Nanobody replacements against a Leyella lascolaii prolyl isomerase

The target is peptidyl-prolyl cis-trans isomerase from Leyella lascolaii: MNRKEVYRRQNESFMARMADGEGVRELEGGVLYKVLAEGSGSVVAGPRSIVTVHYTGTLVSGTVFDDSRVRPCPEAFRVDTLIEGLRTALCHMRSGDRWQVFVPWQKGYGRKASGDIPGCSALVFDIELINVE

The starting nanobody, numbered sequentially like the target: EVQLAESGGGLVEPGGSLRLSCAASGRTIRFYPMGWGRQAPGKQRELVATISSLGSTNYVDSVKGRFTISRDNAKNTVYLQMNSLKPEDTAVYYCNAQRAGIEAYVYNSWGQGTQVTVSS

This is the structural model for those sequences.
Amino acid sequence: MNRKEVYRRQNESFMARMADGEGVRELEGGVLYKVLAEGSGSVVAGPRSIVTVHYTGTLVSGTVFDDSRVRPCPEAFRVDTLIEGLRTALCHMRSGDRWQVFVPWQKGYGRKASGDIPGCSALVFDIELINVE
Amino acid sequence: EVQLAESGGGLVEPGGSLRLSCAASGRTIRFYPMGWGRQAPGKQRELVATISSLGSTNYVDSVKGRFTISRDNAKNTVYLQMNSLKPEDTAVYYCNAQRAGIEAYVYNSWGQGTQVTVSS
Repeated sequence: MNRKEVYRRQNESFMARMADGEGVRELEGGVLYKVLAEGSGSVVAGPRSIVTVHYTGTLVSGTVFDDSRVRPCPEAFRVDTLIEGLRTALCHMRSGDRWQVFVPWQKGYGRKASGDIPGCSALVFDIELINVE
Repeated sequence: EVQLAESGGGLVEPGGSLRLSCAASGRTIRFYPMGWGRQAPGKQRELVATISSLGSTNYVDSVKGRFTISRDNAKNTVYLQMNSLKPEDTAVYYCNAQRAGIEAYVYNSWGQGTQVTVSS
């Protein structure tokens, strides 16, 4: 197997192991999550909602590829501009929720490398939903 | 958003050296892959050197061994050391920041550029 296939297999194996983890639940498309903190909000985001979040994104290696928490403010995004796996997760979260979200590579950036994220990377997010508009 | 300001360009003789600087503001560059591109008259912009957020570097063949990209995350600055300059290196040089985060599209930010002219 070449290096890309080895890496893809490693990322797929990581997702399989996480699926068996304590407290881990499954959403559409193989997206997995674990609740880190429960929010008290009642509003659930839709695709056109604006979400305000803090997040840390890591590769399966543990390498951090982005971290909003080192910047001055939480960041706002329209849900439909986000990678598919995070769209899925955010539409199940309530304001105040903090989740660990595991995104399979098909629902992340796919086969194509994106910046420092190699192709076929599963993505791990610690994401806090602060507000939904 | 990240804002990029290049400096250090100028007129230099063949075989000479220049050091370009790119000061970033608005956001820390710590998590951004950074790069230098150049655009010669009548040509498309090309990336010539890149440096990952972890410091791994890559160069196009035409500058390999002559150019060195580096970053100083504490100063929010990226550098391009250009040695053994040739007339074909004449171009406007642009700093580049590429963000991969949570959005479906990768954003590229470019500076205003700094002119490098290598006289023949």

All structures and binding effects here are computed predictions, not experimental measurements.

The first trial is L54S+I102N, in the binder's CDR2 and CDR3, and the predicted call is worse than the parent, the best design so far. Both replacements swap a hydrophobic side chain for a small polar one. Neither design docks convincingly, so contacts cannot explain the loss.

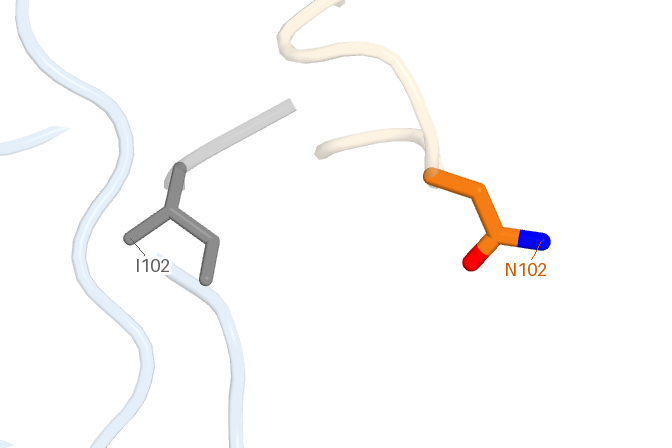
I102N with the old binder overlaid on the new pose, old side chain gray and new orange; target residues, blue in close-ups, are too distant to be drawn here. Each close-up shows one of several predicted models, with close polar atoms joined by dashes; the description keeps to bonds found in a majority of the models.

The F31I+L54P variant probably binds about as strongly as the parent. It removes an aromatic ring from CDR1 and puts a rigid proline in CDR2, but the binder's placement stays uncertain.

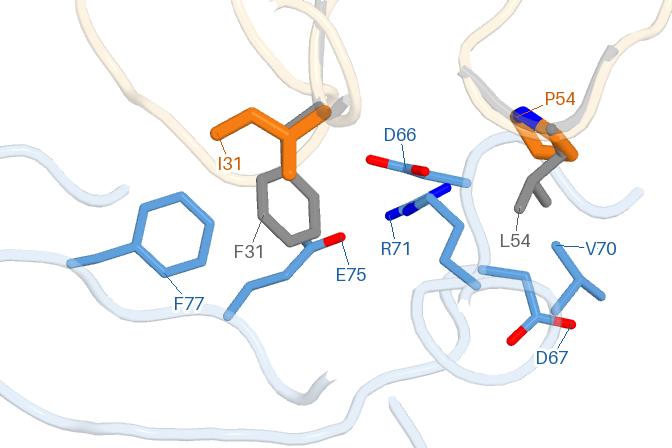
F31I+L54P with the old binder overlaid on the new pose, showing target D66, D67, V70, R71, E75 and F77.

For Q98E against the parent, the computed outcome is flat. A negative charge at this CDR3 position does not by itself settle the binder on the target.

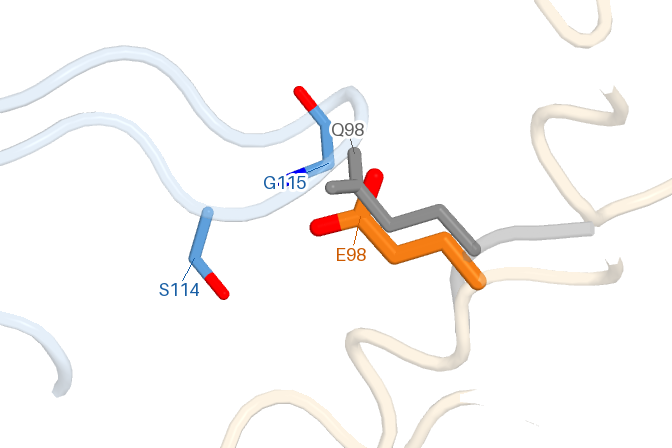
Q98E with target S114 and G115.

For the binder carrying A104S, predicted association is on par with the parent. This adds a hydroxyl to CDR3, and there is still no reliable pose to interpret.

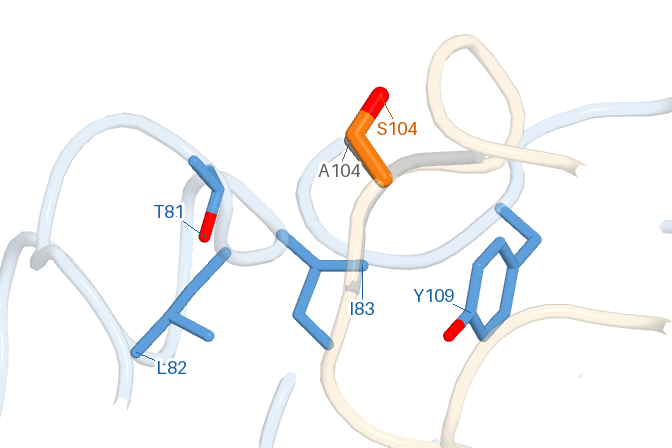
A104S with target T81, L82, I83 and Y109.

Within the binder, A100G leaves the expected affinity essentially unaltered. Glycine should loosen CDR3, but the complex remains poorly defined.

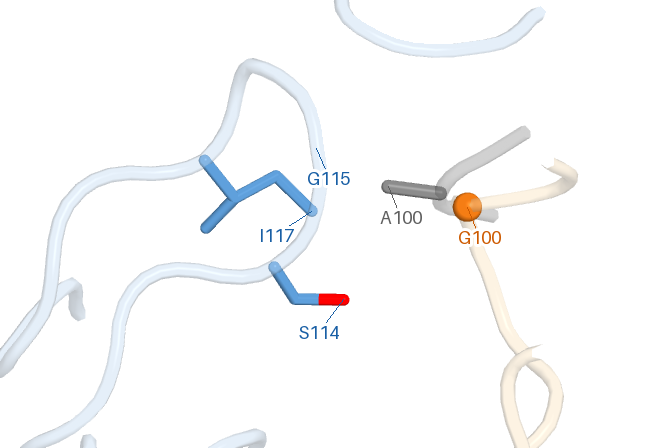
A100G with target S114, G115 and I117.

The bottom line on L54V is that predicted binding is unaffected. A shorter hydrophobic side chain in CDR2 leaves the docking just as unresolved.

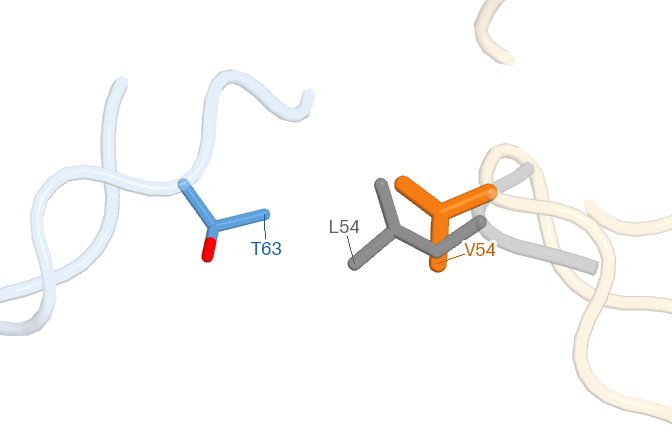
L54V with target T63.

On G101D+I102K, the predicted call is worse. Neighboring CDR3 residues become charged, and without a trustworthy pose the loss cannot be assigned to either. The starting sequence remains the parent.

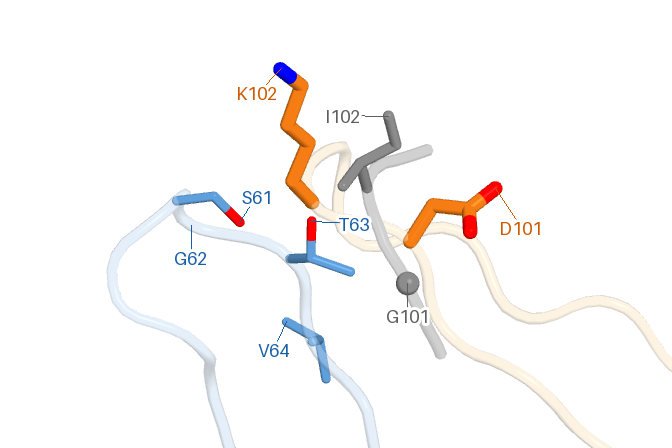
G101D+I102K with the old binder overlaid on the new pose, showing target S61, G62, T63 and V64.

The R99Y variant probably binds far more strongly, and it becomes the parent. The binder now takes a definite pose, although its Y99 only grazes target G115, too little contact to explain the gain. Replacing a long, flexible cation with an aromatic ring may help the rest of CDR3 to seat.

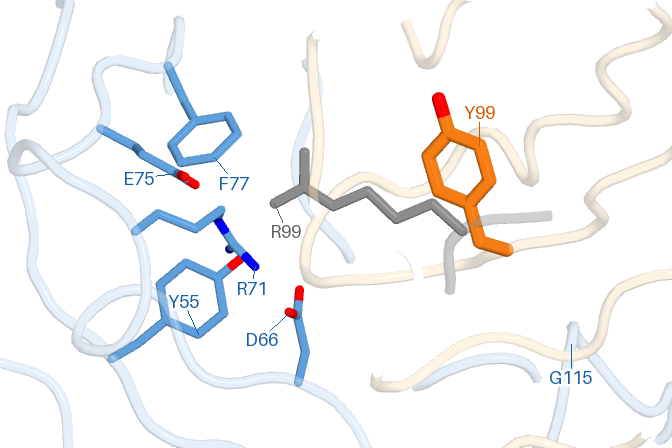
R99Y with target Y55, D66, R71, E75, F77 and G115.

For I102L against this parent, the computed outcome is strongly negative. The binder's I102 sits among target Y55, F77, L82, L86 and F125, and makes a backbone-to-backbone hydrogen bond with target I83. With leucine, the model no longer places the binder reliably. Since the two residues match in size and are both hydrophobic, the pocket seems to select for shape, with isoleucine's branch next to the backbone perhaps also holding the loop in position.

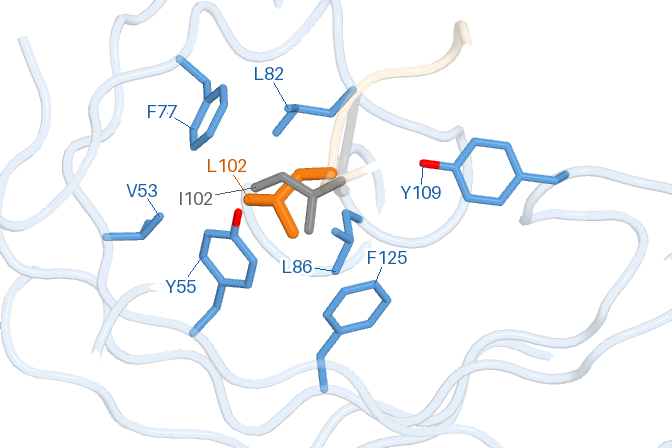
I102L with target V53, Y55, F77, L82, L86, Y109 and F125.

For the binder carrying S53G+Q98E, predicted association is favored over the parent, and both replacements are carried forward. In CDR2, G53 gives up the serine's side-chain hydrogen bond to target D116 but keeps the backbone one. In CDR3, Q98 only brushed target G115, whereas E98 packs against it and hydrogen-bonds to its backbone. A carboxylate suits an exposed backbone amide, and glycine leaves such a group accessible. The binder's L54 also gains contact with target T63. Neither replacement can take sole credit, since Q98E alone was flat in the earlier, undocked parent.

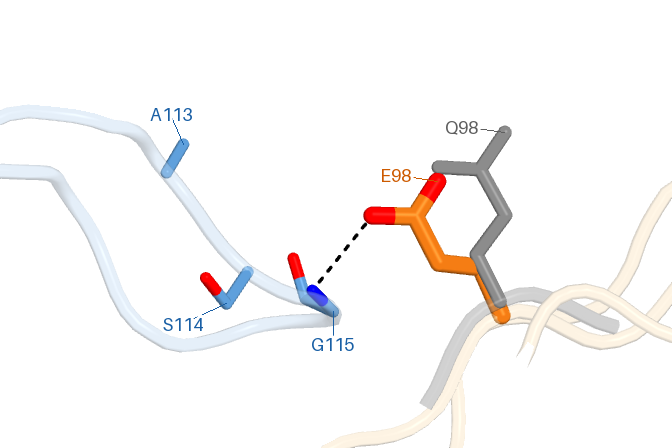
Q98E with target A113, S114 and G115.

Within the binder, G53H+A104L sharply decreases the expected affinity. In the parent, both positions bond through their backbones, G53 to target D116 and A104 to target T81. The variant has no dependable pose. Bulky side chains may prevent the close approach those bonds need, though either replacement could be responsible.

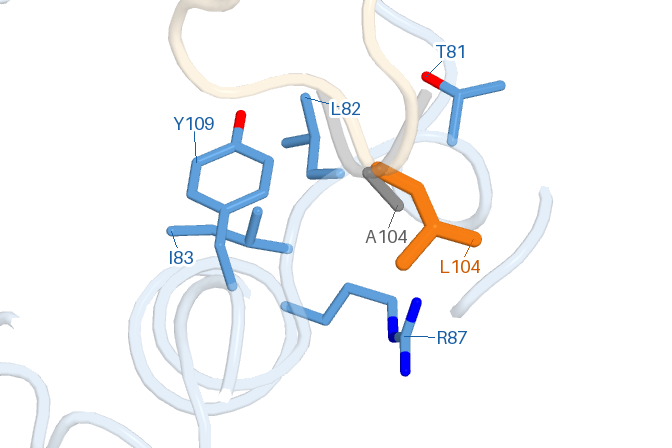
A104L with target T81, L82, I83, R87 and Y109.

The bottom line on P33K is greatly improved predicted binding, making this the new parent. In CDR1, P33 rested against target G115 and D116, while K33 keeps only the G115 contact and forms no evident salt bridge. The gains appear elsewhere: the binder's Y99 now hydrogen-bonds to target Y55 and D66 and packs against D66, while its T28 eases away from target R71. The benefit is probably indirect, with the loss of proline or the arrival of lysine letting the loops settle so that Y99 reaches its partners.

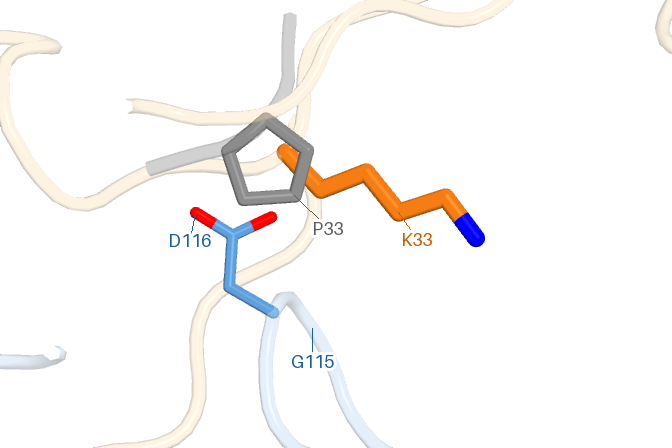
P33K with target G115 and D116.

On E103S, the predicted call is worse. The binder's E103 lies against target F77 and bonds through its backbone to target Y109. Serine keeps that bond and adds one to the backbone of target T81, but loses the F77 contact. Glutamate's longer carbon chain apparently does more by covering the aromatic ring than the new hydrogen bond can repay.

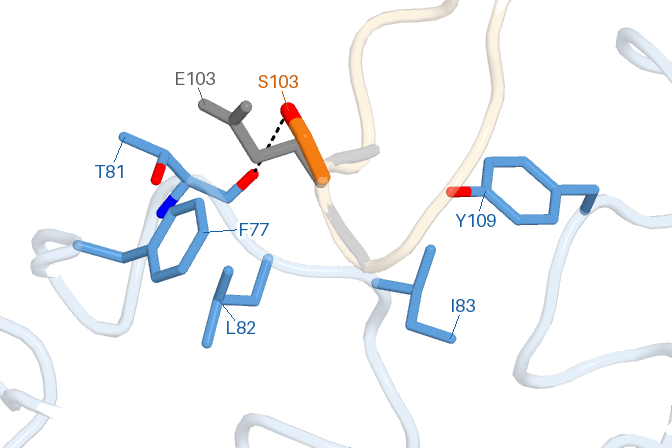
E103S with target F77, T81, L82, I83 and Y109.

The T28G variant probably binds about as strongly as the parent, and it is not kept. T28 in CDR1 only skims target R71, and glycine makes no consistent contact, suggesting a peripheral position. The backbone hydrogen bond from binder I102 to target Y109 also disappears, without apparent cost.

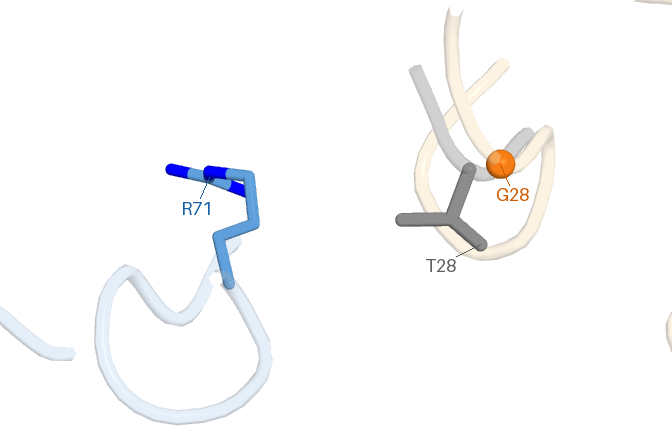
T28G with target R71.

For A100Y against the parent, the computed outcome is strongly negative. The binder's A100 nestles against target Y109 and S114. Tyrosine packs on target S114 and G115 and bonds to Y109 through its backbone, while binder S52 and L54 gain contacts with target D116. However, binder K33 and E98 both lose their hold on target G115. The large ring seems to displace them, and the new contacts do not compensate.

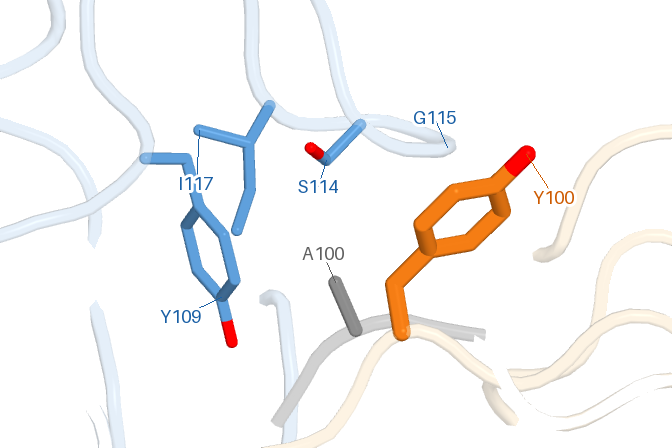
A100Y with target Y109, S114, G115 and I117.

For the binder carrying A100V, predicted association is disfavored relative to the parent. Valine keeps alanine's contacts and reaches target I117, and binder A104 gains packing on target I83. Yet binder V106 loses contact with target Y109 and S114, and binder I102 loses its backbone bond to Y109. That bond also went with T28G, so the V106 packing is the likelier cost. Position 100 appears tight, with the penalty growing from valine to tyrosine.

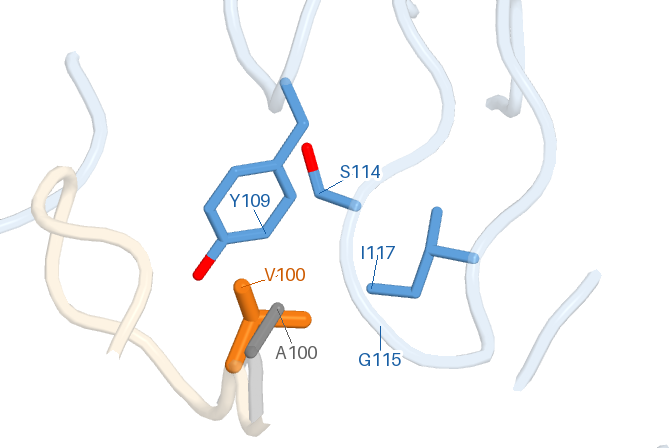
A100V with target Y109, S114, G115 and I117.

The best design overall carries P33K+S53G+Q98E+R99Y. It has a confidently modelled interface and is predicted to bind far better than the start.

Its sequence is: EVQLAESGGGLVEPGGSLRLSCAASGRTIRFYKMGWGRQAPGKQRELVATISGLGSTNYVDSVKGRFTISRDNAKNTVYLQMNSLKPEDTAVYYCNAEYAGIEAYVYNSWGQGTQVTVSS

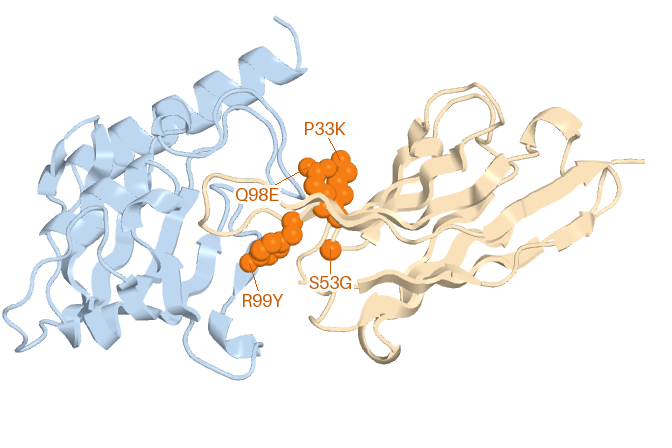
The final complex, with the target pale blue, the binder pale orange and side chains that differ from the start as orange spheres.

The predictions favor a binder that anchors CDR3 in the target's hydrophobic pocket of Y55, F77, L82, L86 and F125. Isoleucine suits binder position 102, where even leucine fares badly. Around it, the backbone of binder residues 101 to 104 bonds to target T81, I83 and Y109. Binder position 99 favors tyrosine over arginine, reaching target Y55 and D66, and position 103 favors a side chain long enough to cover target F77.

Along the target loop from Y109 to D116, the favored binder has a small residue at 100, V106 packed against target Y109 and S114, K33 and E98 against target G115, and G53 bonded to target D116. Binder F31 covers target V64 through D67 and V70, and binder L54 rests on target T63, but both were varied only before a pose emerged, so their preferences remain open. Binder R27 sits near the like charge of target R71, an untested liability.

The predictions argue against proline at binder position 33, anything bulkier than alanine at 100, shortening 103 to serine, and enlarging 53 and 104 together. New contacts are a poor trade when they disturb the existing fit against target F77, Y109 and G115.